Q: The target is ribosome-binding factor A from Strongyloides: MNYNIEVEKKLKRNLTKFKHIIDGIVQDIVYKEINNIVMYKKVNSTSDISDILKPYVIELSLLVEKRNNIDFKNISFIELSELEFQKEILRQLIITLRNKLGNLYIETLNVEKNDNLLKQSKSNKTSILKHLKKILFH

The starting minibinder is: MKRFKELFSSPEAKPFFEANDELNEAEEEAERNGSEESYKRALEKREKFDKAHEAFVKLAKRL

A model of the two together, with the target as the first chain:
């Protein structure tokens, strides 16, 4: 009768216990994603942000559907705990990456605005990239 | 996305979740029982979890 309530309590306890682990993994993945984007792409529009986020949003949606359709006869608590861990990492990845890409987009616009005001002086693109990375990662 | 998928398909993932479940169970038993035996078992599960956790996190940083 109370099996689903007890399972949900244990899952929440695990996610709380894992908070720092999840945050660490999220930061590592976000750092590598942002570094790749800064090196090889520009974020010129909110559509670019949406395109970068899309695979993560699709995967989260698939895992949410899998969770909603779970047959408890066919899954262990360990597997269920891993599924909830994956969902939480994806949620935090989407939130964190969206925020950092938004900040990168805003800072890119500010840099381009300043370069346009000083069109006759050439800037060092490598220095600009290092500056943006410092803003995004402290 | 590749890094997320590689992390959870890796051989480090399952031992992490298994060791966590074993540690939680041992800690709950130690809380209920309070015996020296139950605390010693929980410490052993903690050491196993710490190793599995370190391997999993190290993998995440490598990917």
């Amino acid at each position: 009768m109370n099996y689903n309530i007890e399972v949900e309590k244990k899952l929440k306890r695990n996610l709380t216990k894992f908070k720092h682990i999840i945050d660490g993994i999220v930061q590592d993945i976000v750092y590598k994603e942002i570094n790749n984007i800064v090196m090889y792409k520009k974020v010129n529009s909110t559509s670019d942000i949406s395109d970068i986020l899309k695979p993560y949003v699709i995967e989260l949606s698939l895992l949410v559907e899998k969770r909603n359709n779970i047959d408890f006869k066919n899954i262990s608590f360990i597997e269920l705990s891993e599924l909830e861990f994956q969902k939480e990492i994806l949620r935090q990845l989407i939130i964190t990456l969206r925020n950092k890409l938004g900040n990168l987009y805003i800072e890119t616009l500010n840099v381009e605005k300043n370069d346009n005001l000083l069109k006759q002086s050439k800037s060092n693109k490598t220095s600009i990239l290092k500056h943006l990375k410092k803003i995004l990662f402290h | 996305m590749k890094r997320f998928k590689e992390l959870f398909s890796s051989p480090e993932a399952k031992p992490f979740f298994e060791a966590n479940d074993e540690l939680n169970e041992a800690e709950e038993e130690a809380e209920r029982n309070g015996s020296e035996e139950s605390y010693k078992r929980a410490l052993e599960k903690r050491e196993k979890f710490d190793k599995a956790h370190e391997a999993f996190v190290k993998l995440a940083k490598r990917l």

A: All structures and binding effects here are computed, not measured.

Q: The first trial puts leucine in place of the binder's Phe4 and Val57. Phe4 packs on the target's Gln86, Ile89 and Leu90, while Val57 grazes its Ile21. What happens?

A: Computed binding goes down, so the starting design stays. Leu57 settles against the target's Ile21, and Leu4 trades Gln86 for Ile29. The smaller side chain may fill Phe4's hydrophobic site less well.

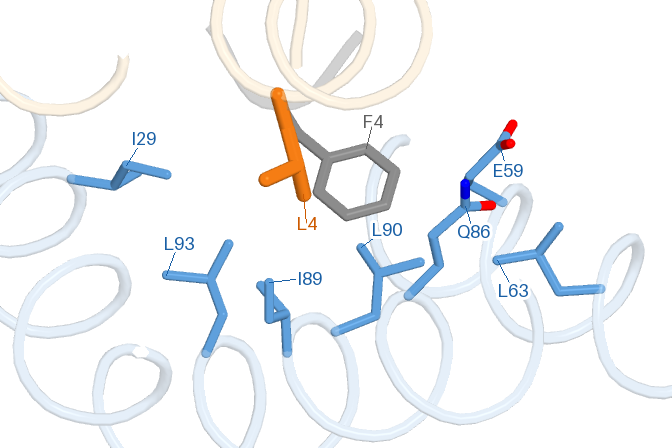
Leucine in place of Phe4 near the target's Ile29, Ile89 and Leu90, with the old side chain gray, the new one orange and target residues blue. Only one of the repeated predictions is pictured each time, with dashes for its possible hydrogen bonds; the text counts only contacts that most of the models share.

Q: What about glutamate in place of Phe8, leucine in place of Phe49 and arginine in place of Lys61? On the target, Phe8 touches Glu82, Phe85, Gln86 and Ile89, Phe49 touches Phe18, and Lys61's backbone hydrogen-bonds to Lys32.

A: The predicted effect is strongly negative, and no reliable binding arrangement emerges. A negative charge beside the target's Glu82 could be unfavorable, but no mutation is isolated.

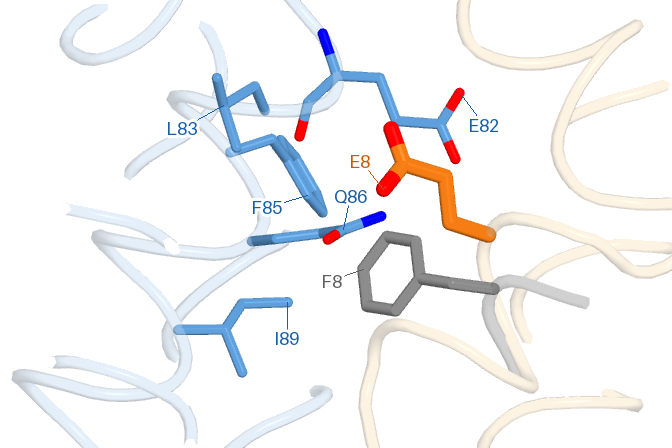
Glutamate in place of Phe8, overlaid on the earlier pose by the target's Glu82, Phe85 and Ile89.

Q: And leucine in place of that same Phe8, histidine in place of Arg62 and tryptophan in place of Leu63? The latter two only brush the target's Lys32.

A: This scores far below the starting design. The binder's placement is again uncertain, so contacts cannot explain the drop.

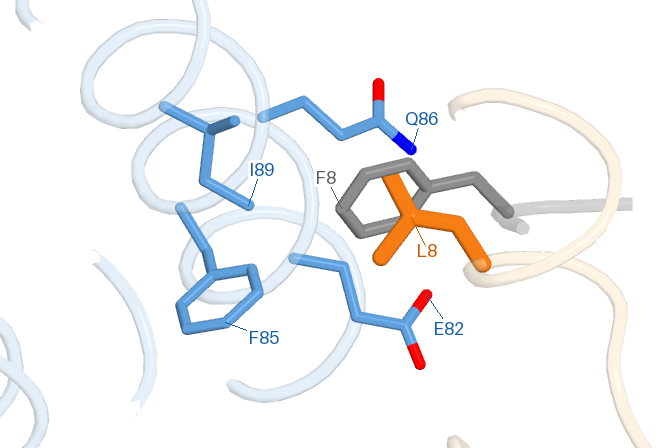
Leucine in place of Phe8, with the target's Glu82, Phe85, Gln86 and Ile89.

Q: Next comes tryptophan in place of Leu23, which skims the target's Lys17, and leucine in place of Ala60, whose backbone bonds to the target's Lys32.

A: The pair is expected to reduce affinity greatly and is dropped. Trp23 rests on the target's Lys17 and Leu60 on its Ile25 and Asp28, but the binder's Asn20 loses a hydrogen bond to Asn14 and its Phe56 leaves Phe85. Added bulk may push the surfaces apart.

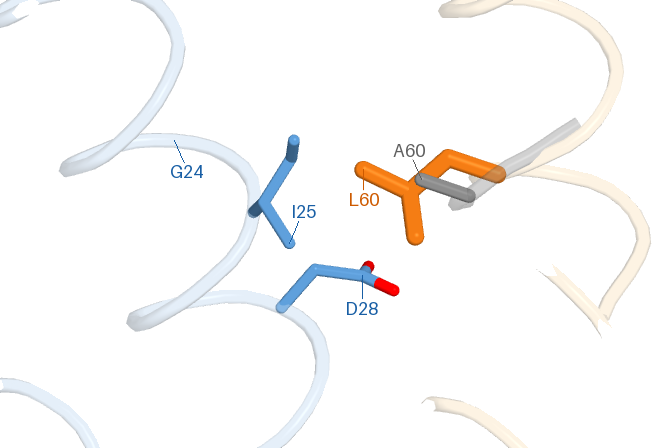
Leucine in place of Ala60, beside the target's Gly24, Ile25 and Asp28.

Q: How does leucine fare in place of both Phe56, which lies on the target's Ile25 and Phe85, and Val57, at the edge of its Ile21?

A: Computed binding goes up, making this the best design so far. Both leucines contact the target's Ile21, and Leu57 also covers Gly24, where the absent side chain leaves room. Leu57 appeared in the first trial too, so its value may depend on the accompanying mutation.

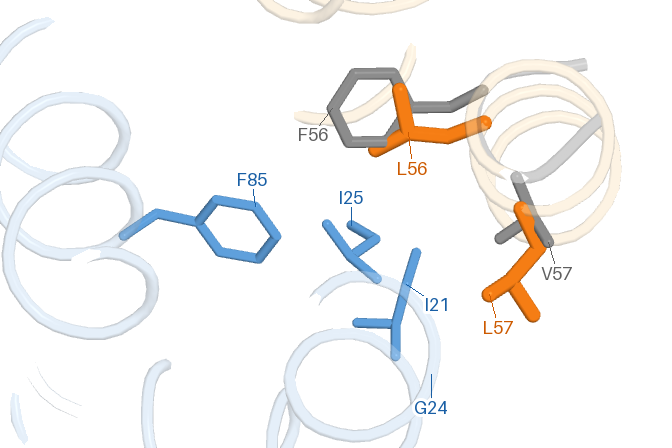
Leucines in place of Phe56 and Val57, with the target's Ile21, Gly24, Ile25 and Phe85.

Q: Now take tyrosine in place of Arg3, aspartate in place of Glu28 and alanine in place of His53. Arg3 pairs with the target's Glu33 but lies near its positive Lys32. Glu28 forms a salt bridge with the target's Arg13, and His53 touches its Ile21.

A: The predicted effect is positive, and all three are carried forward. Tyr3 packs on the target's Ile29, Lys32 and Glu33 and hydrogen-bonds to Asn36. The new aspartate and alanine keep the old contacts, while the binder's Phe49 reaches Ile21 and its Leu56 shifts to Ile25 and Phe85. Less repulsion and closer packing may both contribute.

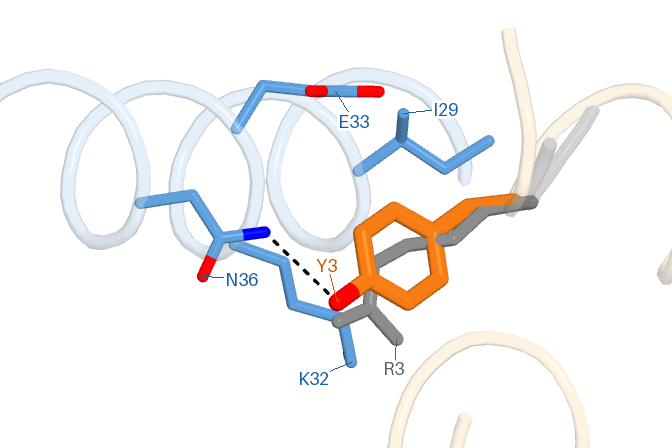
Tyrosine in place of Arg3, among the target's Ile29, Lys32, Glu33 and Asn36.

Q: What follows from aspartate in place of Leu23 and glutamate in place of Lys61? Leu23 now leans on the target's Lys17, while Lys61 touches its Asp28 and keeps the backbone bond to Lys32.

A: This scores above the best design so far and replaces it. Asp23 forms a salt bridge with the target's Lys17, plausibly suiting that charge better than leucine does, though the binder's Arg46 now sits nearby. Glu61 makes backbone hydrogen bonds to the target's Asp28 and Lys32.

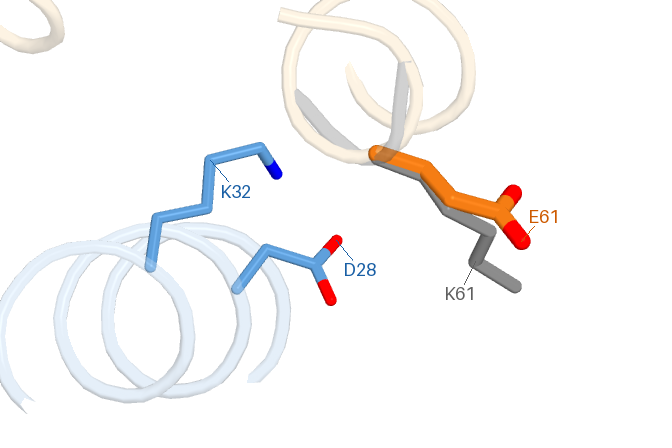
Glutamate in place of Lys61, near the target's Asp28 and Lys32.

Q: Consider arginine in place of Tyr3, histidine in place of Phe8 and glutamine in place of the binder's Asp28. These contact the target around Ile29, around Phe85 and at Arg13, respectively.

A: Computed binding goes down sharply, and the mutations are discarded. The binder sits differently, with none of the new residues in stable contact. Altering several footholds together may undo the original arrangement.

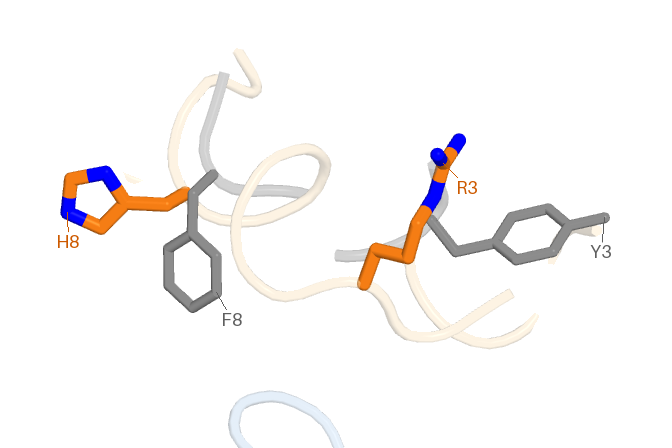
Arginine in place of Tyr3 and histidine in place of Phe8, with the old binder overlaid on the new pose.

Q: What about asparagine in place of Tyr3, and tyrosine in place of Phe49 and Glu61? On the target, Tyr3 covers Ile29, Lys32 and Glu33, Phe49 covers Lys17, Phe18 and Ile21, and Glu61 bonds to Asp28 and Lys32.

A: The predicted effect is about neutral, so nothing is adopted. Asn3 hardly reaches the target, Tyr49 retains Lys17 and Phe18, and Tyr61 packs on Asp28 while still bonding to Lys32. Tyr3 therefore seems dispensable in this combination.

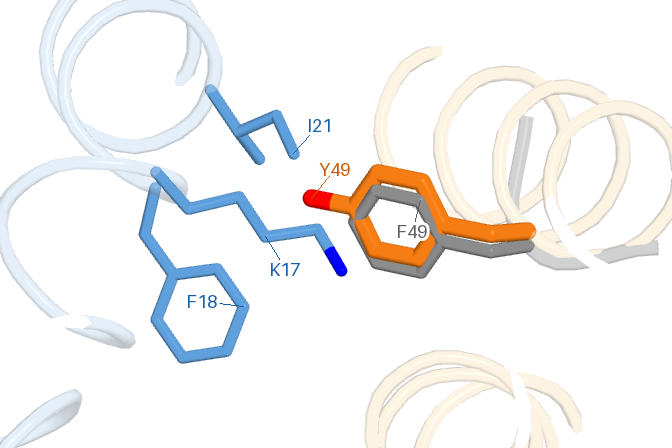
Tyrosine in place of Phe49, with the target's Lys17, Phe18 and Ile21.

Q: Suppose tyrosine in place of Glu61, with its backbone bonds, comes with methionine in place of Leu57, which covers the target's Ile21 and Gly24.

A: It scores level with the best design so far, which stays. Met57 keeps the target's Ile21 and Tyr61 keeps the bond to Lys32. Flexible, hydrophobic methionine seems an adequate substitute.

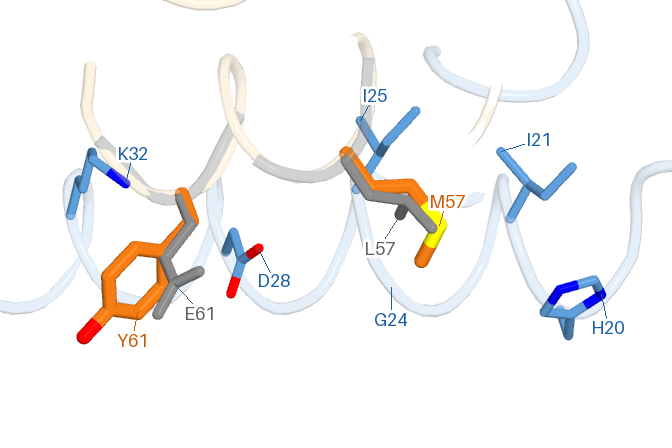
Methionine in place of Leu57 and tyrosine in place of Glu61, by the target's Ile21, Gly24, Asp28 and Lys32.

Q: And glutamine in place of Asn20 and Asp21, with glycine in place of Phe49? Asn20 hydrogen-bonds to the target's Asn14 and Lys17 and touches Phe18, Asp21 meets its Ile78, and Phe49 spans Lys17, Phe18 and Ile21.

A: These are expected to reduce affinity and are not kept. Gln21 adds the target's Phe77, but Gln20 loses the hydrogen bonds and Gly49 makes no lasting contact. Lost packing and glycine's poor fit to helices may both matter.

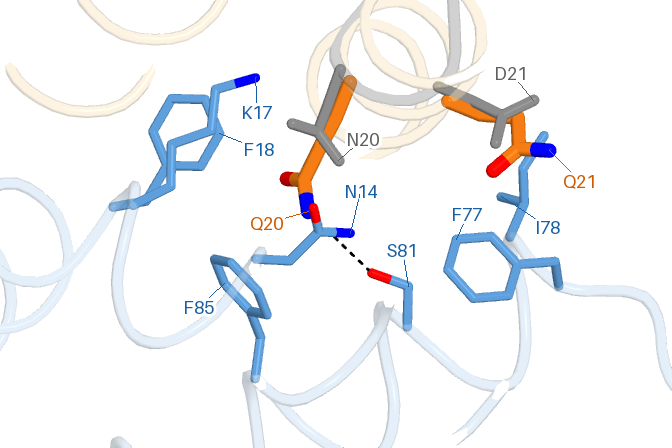
Glutamines in place of Asn20 and Asp21, with the target's Asn14, Lys17, Phe18, Phe77 and Ile78.

Q: How about aspartate in place of that Phe49, plus histidine in place of Ala60, which touches the target's Ile25 and bonds to its Lys32?

A: The predicted effect is strongly negative. Asp49 gains a salt bridge to the target's Lys17 but gives up Ile21, and His60 meets Asp28 instead of Ile25. The binder's Phe8 and Phe16 also lose hydrophobic contacts. As with leucine, a larger residue at position 60 may crowd the interface.

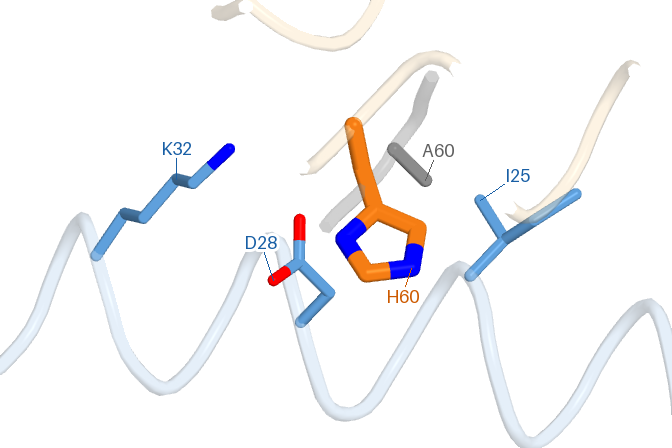
Histidine in place of Ala60, near the target's Ile25, Asp28 and Lys32.

Q: Next is lysine in place of both Arg46, near the target's like-charged Lys17, and Glu61, backbone-bonded to its Asp28 and Lys32.

A: Computed binding is essentially unchanged, and neither is adopted. Lys46 has no persistent contact, while Lys61 forms a salt bridge with the target's Asp28. Since either charge serves at position 61, the earlier gain may owe more to Asp23 than to Glu61.

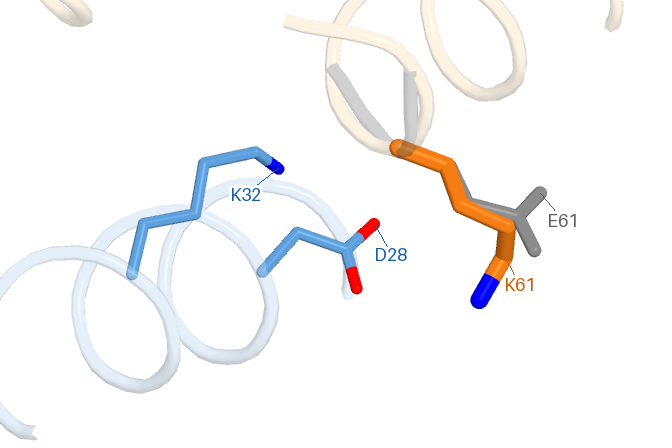
Lysine in place of Glu61, with the target's Asp28 and Lys32.

Q: What does tyrosine do in place of both Phe8, on the target's Glu82, Phe85, Gln86 and Ile89, and Leu57, on its Ile21 and Gly24?

A: The variant scores far below the best design so far. Tyr8 loses the target's Glu82 and Tyr57 loses Ile21. Either the added hydroxyl at 8 or the large ring at 57 could fit poorly.

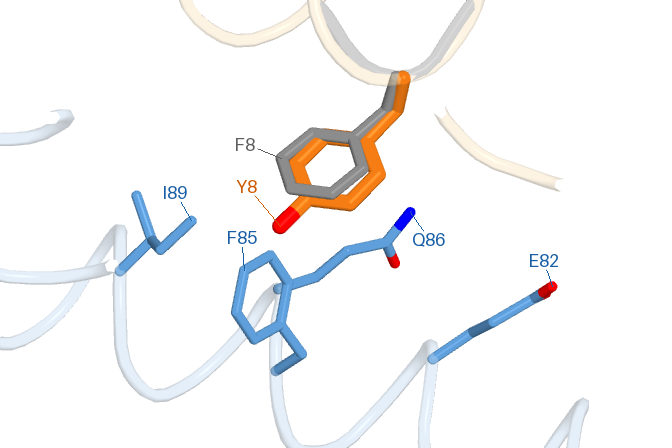
Tyrosine in place of Phe8, beside the target's Glu82, Phe85, Gln86 and Ile89.

Q: Take methionine in place of that Phe8, and arginine in place of Phe16 and the backbone-bonded Glu61. Phe16 packs on the target's Phe18, Ile21 and Phe85.

A: Computed binding goes down steeply. Met8 keeps most of the old contacts and Arg61 pairs with the target's Asp28, but Arg16 holds only Phe85. A charge in this hydrophobic patch is a plausible cause.

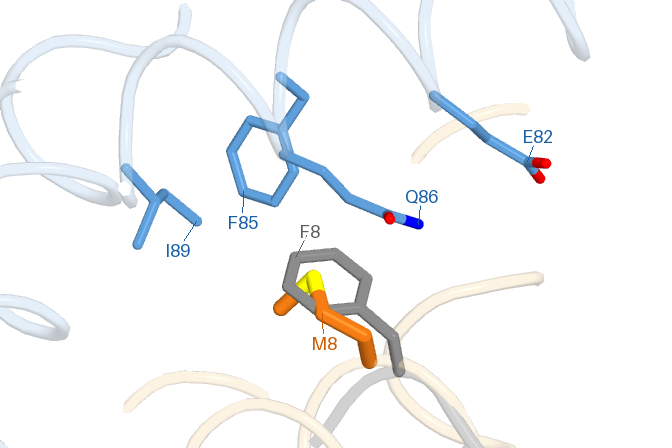
Methionine in place of Phe8, with the target's Glu82, Phe85, Gln86 and Ile89.

Q: And asparagine in place of Phe8, from the patch around the target's Phe85, with serine in place of Asn20, which bonds to its Asn14 and Lys17?

A: The predicted effect is roughly neutral, and the best design so far stands. Asn8 touches only the target's Gln86, while Ser20 bonds to Lys17 through both backbone and side chain and still touches Phe18. Serine may compensate, or Phe8 may matter less than it seemed. The contacts do not settle which.

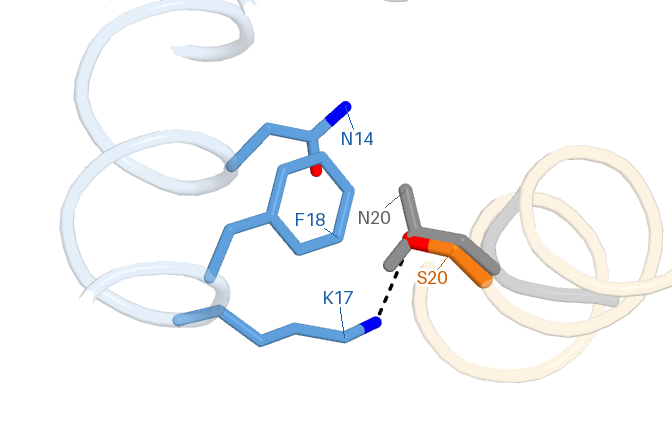
Serine in place of Asn20, near the target's Asn14, Lys17 and Phe18.

Q: What of alanine in place of Phe16, proline in place of Phe49 and aspartate in place of Glu61? Both rings contact the target's Phe18 and Ile21, and Glu61 bonds to its Asp28 and Lys32.

A: They are expected to reduce affinity severely, and no dependable placement is found. Removing both rings probably strips the central packing, and proline may disrupt the binder's third helix.

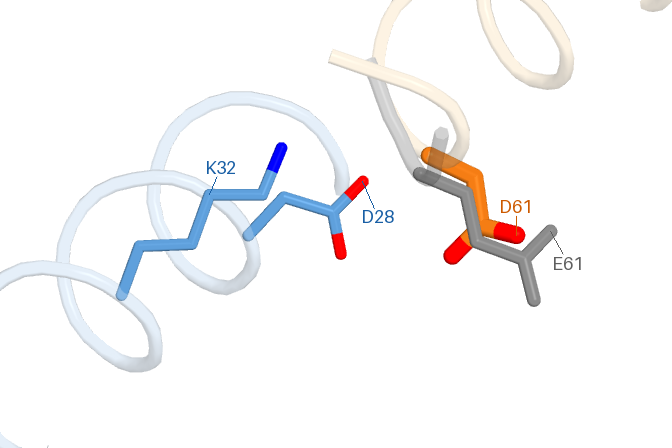
Aspartate in place of Glu61, with the target's Asp28 and Lys32.

Q: Which design is best overall?

A: The one from the seventh trial, carrying Tyr3, Asp23, Asp28, Ala53, Leu56, Leu57 and Glu61. It scores far above the start, with a confidently predicted interface: MKYFKELFSSPEAKPFFEANDEDNEAEDEAERNGSEESYKRALEKREKFDKAAEALLKLAERL

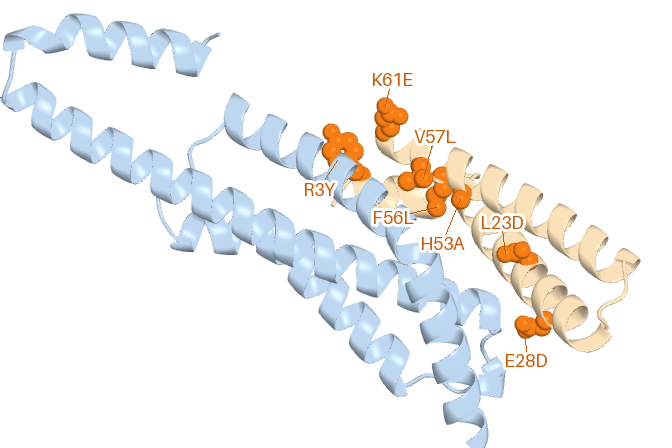
The final complex, with the target pale blue, the binder pale orange and side chains that differ from the start as orange spheres.

Q: What does this target want from a binder?

A: The predictions favor hydrophobic cover for the target's Phe18, Ile21, Ile25 and Phe85, supplied by the binder's Phe16, an aromatic ring at 49, small Ala53, Leu56, and leucine or methionine at 57. Phe4 and Phe8 extend that cover toward the target's Ile89, although one variant tolerates asparagine at 8.

At the rim, they favor acidic residues at binder positions 23 and 28, facing the target's Lys17 and Arg13, and a short hydrogen-bonding side chain at 20. Position 61 bonds through its backbone and accepts varied side chains.

They disfavor bulk at 60, tyrosine at 57, loss of the rings at 16 and 49, and charge in the hydrophobic center, even when a salt bridge results. Because every trial combines mutations, these preferences remain inferences.